# Reading a minibinder for AMMECR1, one replacement at a time

The target is the AMMECR1 domain-containing protein, and the binder is a 92-residue minibinder.

Target sequence: MRGGPAPEIPDVPGARLRRGAFVTVAVGGALRGCLGRILGDRPLGPVVRAMAAAAAREDPRFPPLAPEELPQLHVEVSVLDEPAALAAGEAARITIGRDGLLVRRGRASGLLLPQVAPDNGWGPEEFLAAACRKAGLGPDVWRDAGTEVFTFSADVFGE

Starting binder sequence: SFEEAEKIVKERFKELLEYAKKNKISKREVLREMAKLLEELEKKFGKKMMQEVLSEIYRNIKDFMERFGGFSEDDDLYEALQIALDLYLFSR

Modelled complex:
């Protein structure tokens, strides 16, 4: 993997679209890297290629991918949709397993990806509380008029 | 304060990136050193302040990197900072 070509990645439609994305690399069902660029300020194709290579070789949480791991390699690309505002009374509109959350209040922010809630067995209000805690806020602050809450989803493309 | 923390964080990032550029440090090693630096800064300023400061730097990452006099979006150091911020802000 050192200095070699990027790992094989799935074909991603709309490679010139400007969307946030992250790439998950797994070997035999176990996570081996997950890196992304959440800002949607660059064309998707180059971002996905760069993040796949980095997730395989440079994610500091894991050793670099070894050549013998390639036969069990699975690469998923998650392309983030544009966030949509969620009003304080609309918690029930959160679709657990599909939606991620972004919470913002002043300079504080927290983002949780769509898989986080089902991985923890959370319903919508628990998910909102967790996003607030991610931002360093109290768990109920999402109810406050000064708090912005957004939902977003990700389109997943795998090989 | 936010302004004091932001100034210190930006200066520490500049120091690390300048060192890495001068010494041609690998991207993987820069990411490792960034993780150590962010852990150190979080102990100093606390999680809430760091989330705030790093979110602001992240939203303006192009301006921040250009102030070093020539880091382009294709630079390994630009990508390293972007990855480090995405990991801190959005990984768990």
């Amino acid at each position: 993997m050192r200095g070699g070509p990027a790992p094989e990645i799935p074909d991603v439609p709309g490679a010139r679209l400007r969307r946030g994305a992250f790439v998950t690399v797994a070997v035999g069902g176990a996570l081996r890297g997950c890196l992304g660029r959440i800002l949607g300020d660059r064309p998707l194709g180059p971002v996905v290629r760069a993040m796949a290579a980095a997730a395989a070789r440079e994610d500091p949480r894991f050793p670099p991918l070894a050549p013998e791991e390639l036969p069990q390699l699975h690469v998923e690309v998650s392309v983030l949709d544009e966030p949509a505002a969620l009003a304080a009374g609309e918690a029930a509109r959160i679709t657990i397993g599909r939606d991620g959350l972004l919470v913002r209040r002043g300079r504080a922010s927290g983002l949780l990806l769509p898989q986080v809630a089902p991985d923890n067995g959370w319903g919508p209000e628990e998910f909102l509380a967790a996003a607030c805690r991610k931002a360093g806020l109290g768990p109920d602050v999402w109810r406050d008029a000064g708090t912005e809450v957004f939902t977003f989803s990700a389109d997943v493309f795998g090989e | 304060s936010f302004e004091e923390a932001e100034k210190i964080v930006k200066e520490r990032f500049k120091e690390l990136l300048e060192y890495a550029k001068k010494n041609k440090i690998s991207k993987r090693e820069v990411l490792r050193e960034m993780a150590k630096l962010l852990e150190e800064l979080e102990k100093k300023f606390g999680k809430k302040m760091m989330q705030e400061v790093l979110s602001e730097i992240y939203r303006n990452i192009k301006d921040f990197m250009e102030r070093f006099g020539g880091f382009s979006e294709d630079d390994d150091l630009y990508e390293a900072l972007q990855i480090a911020l995405d990991l801190y802000l959005f990984s768990r």

Everything here is computed: a structure prediction model supplies both the poses and the interface score that ranks each mutant, and no assay has tested any of them.

## Glutamate 73 to glutamine

What happens when glutamate 73, in the loop before the binder's last helix, becomes glutamine? The mutant ranks far lower than the parent, here the starting design, which stays in place. In the parent, Glu73 packs against the target's Arg42 and forms a salt bridge with it. Glutamine is similar in size but carries no charge, so losing that ionic partner probably matters. The model settles on no reliable placement for the mutant, so there are no new contacts to read.

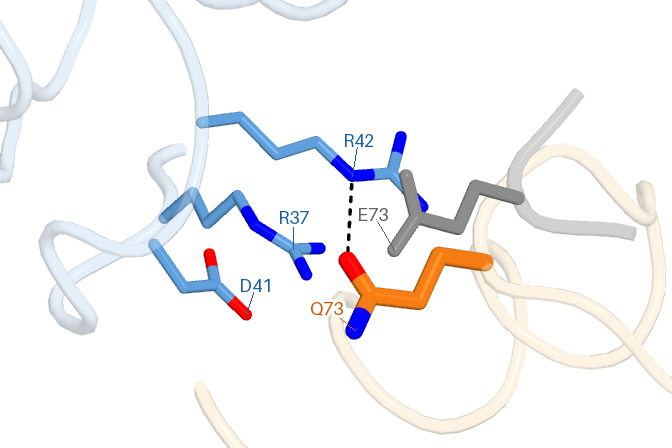
Glutamate 73 to glutamine, with the old side chain gray, the new one orange and the target's Arg37, Asp41 and Arg42 blue. In every panel, a dashed line is a polar contact in that particular model; some don't hold up in repeat predictions, and the text doesn't count them.

## Serine 91 to isoleucine

Serine 91 sits near the end of helix 4. What does isoleucine do there? This mutant ranks far higher and becomes the new parent, so Ile91 is carried forward. Serine hydrogen-bonds to the target's Arg61. Isoleucine gives that up and packs instead against the target's Cys34, Leu35 and Gly36. A larger, greasy side chain plausibly suits this mostly nonpolar patch better than a small polar one.

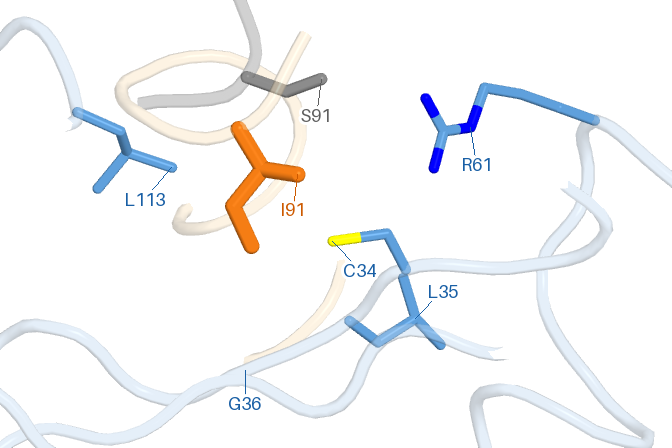
Serine 91 to isoleucine, beside the target's Cys34, Leu35, Gly36, Arg61 and Leu113.

## Arginine 92 to glycine

How much does the binder's last residue matter if arginine 92 loses its whole side chain to glycine? The mutant ranks level with the parent, which is kept. Arg92 makes only glancing contact with the target's Arg61 and Lys134, and Gly92 still grazes Arg61. With so little contact to begin with, there is probably little to lose.

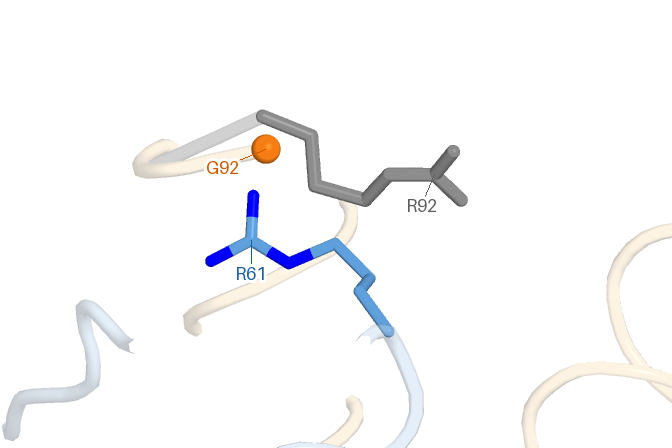
Arginine 92 to glycine, near the target's Arg61.

## Arginine 28 to glutamine, glutamate 79 to lysine, phenylalanine 90 to histidine

Three replacements arrive together, one in helix 2 and two in helix 4. How does the combination fare? It ranks far lower, and none of the three is kept. In the parent, the Arg28 side chain hydrogen-bonds to the backbone of the target's Arg57 and Phe62 and packs against Glu58, Pro63 and Pro64. Glu79 packs on Met51, though it lies near the like-charged Glu58, and Phe90 packs on Ile38 and Leu111. Taking the positive charge from position 28 and a greasy ring from position 90 may both hurt, but this mutant cannot divide the blame, and its predicted pose is too uncertain to help.

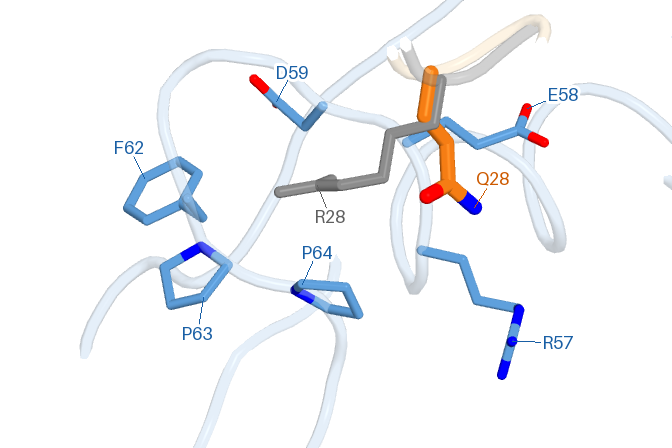
Arginine 28 to glutamine, with the mutant laid onto the parent's pose near the target's Arg57, Glu58, Asp59, Phe62, Pro63 and Pro64.

## Arginine 32 to lysine

Does it matter which positively charged side chain occupies position 32, in helix 2? Replacing arginine with lysine leaves the mutant level with the parent, so arginine stays. Arg32 only brushes the target's Pro60, while Lys32 packs against it more fully. The charge is unchanged, and the extra contact with one proline seems too small to shift the ranking.

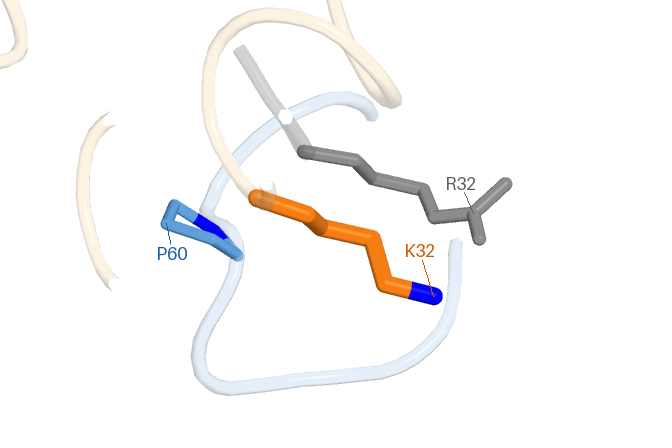
Arginine 32 to lysine, beside the target's Pro60.

## Glutamine 51 to asparagine, serine 72 to lysine, phenylalanine 90 to tyrosine

What do these three do as a set, in helix 3, the loop before helix 4, and helix 4 itself? The mutant ranks far lower, and the parent is unchanged. Yet several contacts look healthy. Gln51 packs on the target's Lys134; Asn51 packs on Ala135 and hydrogen-bonds to the backbone of Ser109 and Lys134. Position 72 has no steady target contact either way. Tyr90 keeps the packing of Phe90 on Ile38 and Leu111 and adds a hydrogen bond to Ser109. The one listed loss is a hydrogen bond from the binder's Leu89 backbone to Lys134. That hardly accounts for so large a drop, and the cause stays open.

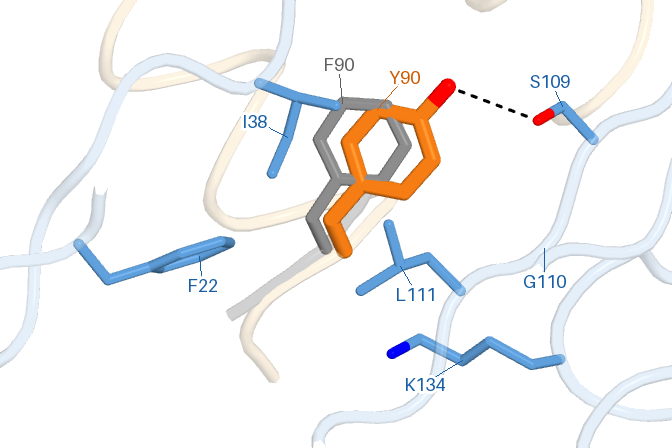
Phenylalanine 90 to tyrosine, among the target's Phe22, Ile38, Ser109, Gly110, Leu111 and Lys134.

## Aspartate 74 to leucine

Aspartate 74 lies in the same loop as Glu73. Can leucine take its place? The mutant ranks far lower, and aspartate stays. Asp74 has no steady contact with the target, so no lost interaction explains the result, and the mutant's own placement is too uncertain to supply a reason.

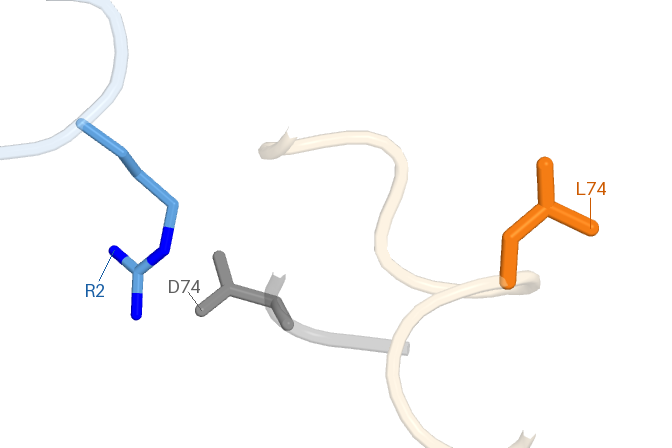
Aspartate 74 to leucine, with the mutant laid onto the parent's pose and the target's Arg2 shown.

## Glutamate 52 to methionine, glutamate 73 to aspartate, aspartate 74 to glutamate

How does a mutant with one replacement in helix 3 and two acid-for-acid swaps in the loop compare? It ranks level with the parent, which is retained. Glu52 packs on the target's Ala108, and Met52 covers both Arg107 and Ala108. Asp73 preserves the packing and the salt bridge with Arg42, while position 74 still has no steady contact. Keeping a negative charge at position 73 probably helps this set hold its rank.

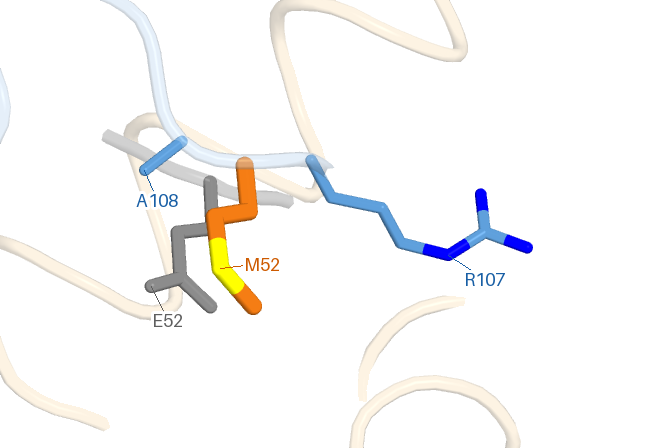
Glutamate 52 to methionine, against the target's Arg107 and Ala108.

## Arginine 28 to aspartate, glutamate 52 to aspartate, glutamate 73 to aspartate

What if aspartate appears at all three positions, in helix 2, helix 3 and the loop? This mutant ranks far lower, and the parent remains. Arg28 normally bonds to the backbone of the target's Arg57 and Phe62 and packs near Glu58; Glu52 packs on Ala108; Glu73 pairs with Arg42. Aspartate at 73 was tolerated in the previous mutant, so suspicion shifts to the other two. Placing a negative charge at position 28, near the target's Glu58, is a plausible problem, but nothing isolates it, and the pose is unreliable.

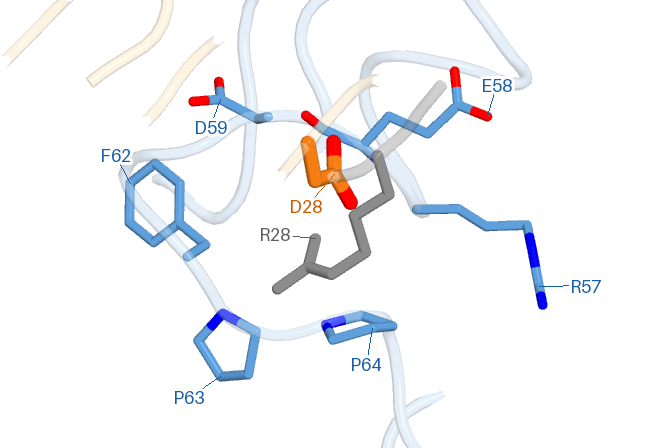
Arginine 28 to aspartate, with the mutant laid onto the parent's pose near the target's Arg57, Glu58, Asp59, Phe62, Pro63 and Pro64.

## Glutamate 3 to tyrosine, glutamine 51 to lysine, aspartate 74 to serine

Here the replacements fall in helix 1, helix 3 and the loop. Where does the mutant land? It ranks far lower, so none is adopted. The parent's Glu3 forms a salt bridge with the target's Arg107, which tyrosine, being uncharged, cannot replace. Lysine at 51 would also bring positive charge toward Lys134, on which Gln51 packs. Either could contribute, but the combination does not separate them, and the model offers no dependable pose.

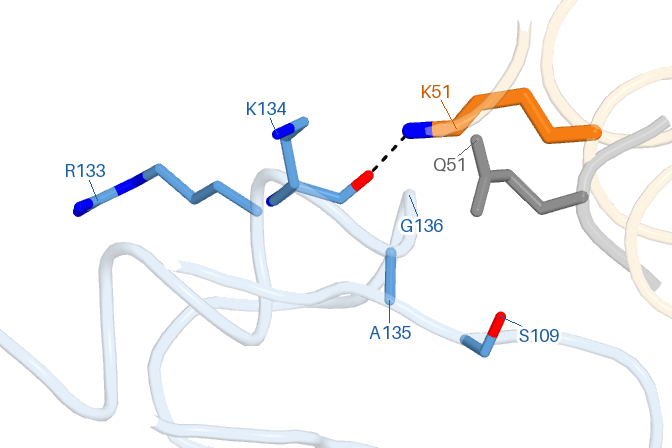
Glutamine 51 to lysine, near the target's Ser109, Arg133, Lys134, Ala135 and Gly136.

## Glutamate 79 to arginine

What does reversing the charge at position 79, in helix 4, do by itself? The mutant ranks far lower, and glutamate stays. Glu79 packs on the target's Met51 and sits close to Glu58, an apparently unfavorable pairing of like charges. Arginine might be expected to ease that, so the known contacts do not explain the fall, and no trustworthy new pose clarifies it.

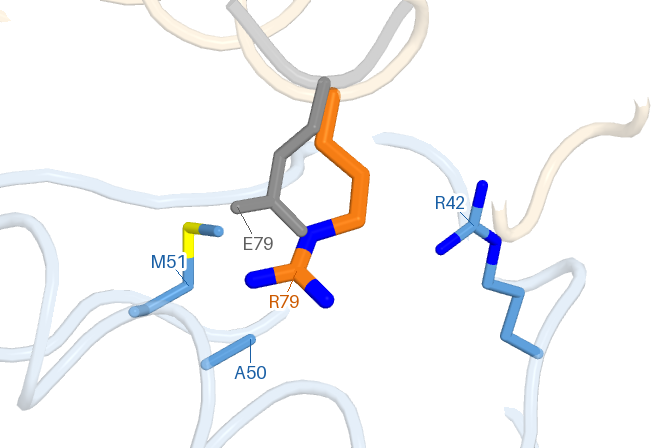
Glutamate 79 to arginine, around the target's Arg42, Ala50 and Met51.

## Phenylalanine 2 to tryptophan

Can a larger aromatic ring stand in for phenylalanine 2, at the start of helix 1? The mutant ranks level with the parent, and phenylalanine is kept. Both side chains pack on the target's Arg107. One aromatic ring replaces another and the contact persists, which fits the unchanged rank.

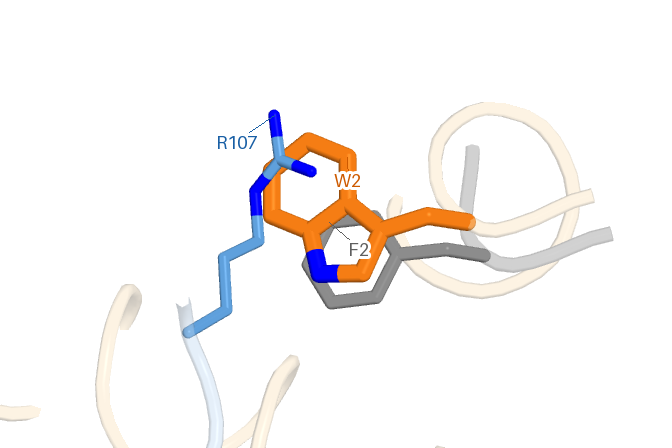
Phenylalanine 2 to tryptophan, beside the target's Arg107.

## Tyrosine 58 to threonine, phenylalanine 90 to tyrosine, isoleucine 91 to valine

How does the binder respond to a change in helix 3 joined by two neighbors in helix 4? It ranks far lower, leaving the parent as it was. Tyr58 packs on the target's Leu39, and its side chain hydrogen-bonds to the backbone there. Phe90 packs on Ile38 and Leu111, and Ile91 on Cys34, Leu35 and Gly36. Threonine is much smaller than tyrosine and has no ring, so lost reach at position 58 may contribute. The three effects remain tangled, and the mutant's contacts cannot be read with confidence.

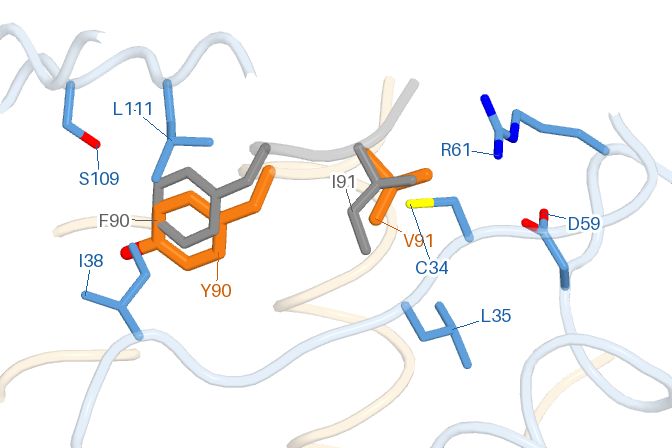
Phenylalanine 90 to tyrosine and isoleucine 91 to valine, among the target's Cys34, Leu35, Ile38, Asp59, Arg61, Ser109 and Leu111.

## Glutamate 3 to tyrosine

What does tyrosine do at position 3 without companions? The mutant ranks far lower, and Glu3 remains. The salt bridge to the target's Arg107 disappears, and Tyr3 finds no steady contact of its own. Farther away, the hydrogen bonds from the Gln82 side chain to the Gly36 backbone and from the Leu89 backbone to Lys134 also vanish, along with the close approach of Glu79 to Glu58. Losing the negative charge opposite Arg107 is the likeliest trigger. This replacement alone is enough for a large drop, so the earlier trio containing it says little about its other two members.

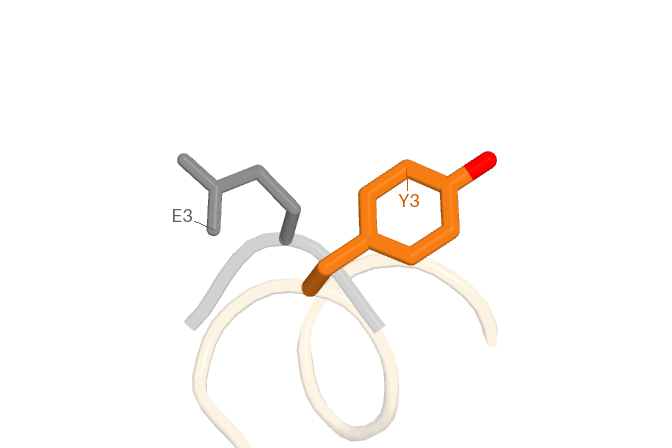
Glutamate 3 to tyrosine, with the old binder laid onto the new pose and no target residue close enough to be drawn.

## Lysine 27 to arginine, arginine 32 to valine, arginine 59 to leucine

Two replacements in helix 2 join one in helix 3. What do they do together? The mutant ranks higher, and all three are carried forward. Arg27 keeps the packing and salt bridge that Lys27 makes with the target's Glu58. Val32 packs on Pro60, which Arg32 only brushed, and Leu59 grazes Leu39 where Arg59 had no steady contact. Elsewhere, the binder's Lys48 now also packs on Leu137, and Glu79 no longer crowds Glu58. More greasy contact may help, but the gain belongs to the set, not to any one member.

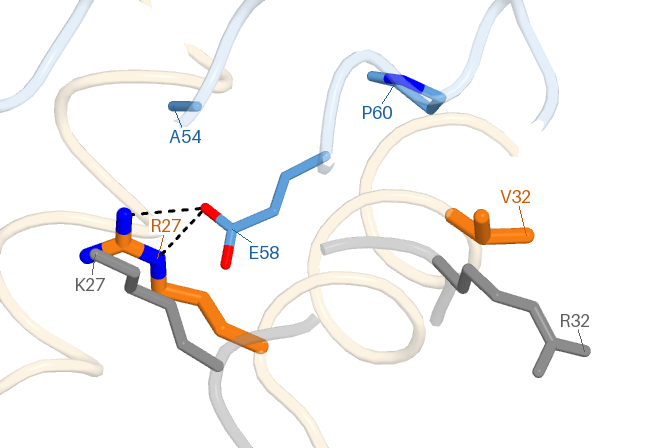
Lysine 27 to arginine and arginine 32 to valine, near the target's Ala54, Glu58 and Pro60.

## The overall best

This last mutant is the best of the series, and it ranks far higher than the starting design. It combines Ile91 with Arg27, Val32 and Leu59.

Final binder sequence: SFEEAEKIVKERFKELLEYAKKNKISRREVLVEMAKLLEELEKKFGKKMMQEVLSEIYLNIKDFMERFGGFSEDDDLYEALQIALDLYLFIR

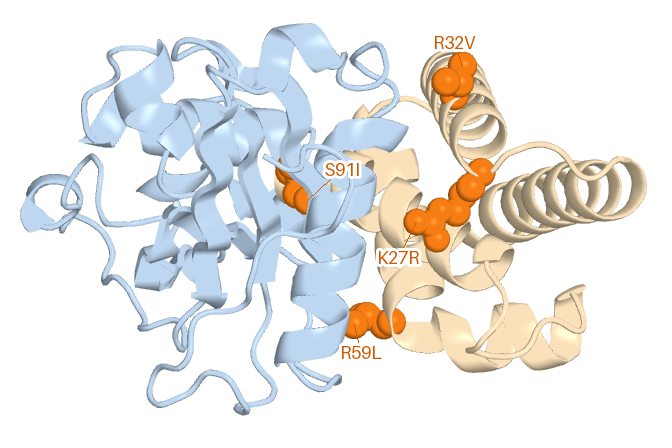
The whole final complex, with the target pale blue, the binder pale orange and the side chains that differ from the start shown as orange spheres.

## What this target wants from a binder

The predictions favor matching the target's charges around its edges. Binder position 73 wants an acid facing Arg42: glutamine alone ranks far lower, while aspartate keeps the salt bridge in a mutant that holds level. Position 3 wants glutamate opposite Arg107, not tyrosine. Position 27 wants a positive charge facing Glu58, and either lysine or arginine provides it. Arginine 28 also looks worth keeping, although glutamine and aspartate were tried there only in company.

Helix 4 calls for a greasy side chain at position 91, against Cys34, Leu35 and Gly36, where isoleucine clearly outranks serine. Phenylalanine 90 and tyrosine 58 are best left alone, with the caution that their replacements were never isolated. Gln82, Ile83, Asp86 and Leu87 also line the final interface, but none was varied. Near Pro60, valine at 32 belongs to the best set, while lysine makes no difference.

Some positions are forgiving: 2 accepts either phenylalanine or tryptophan, and 92 accepts glycine. Others are touchy for reasons the contacts do not reveal. Arginine at 79 and leucine at 74 are both predicted to be costly, a reminder that a residue with few visible contacts is not necessarily free to change.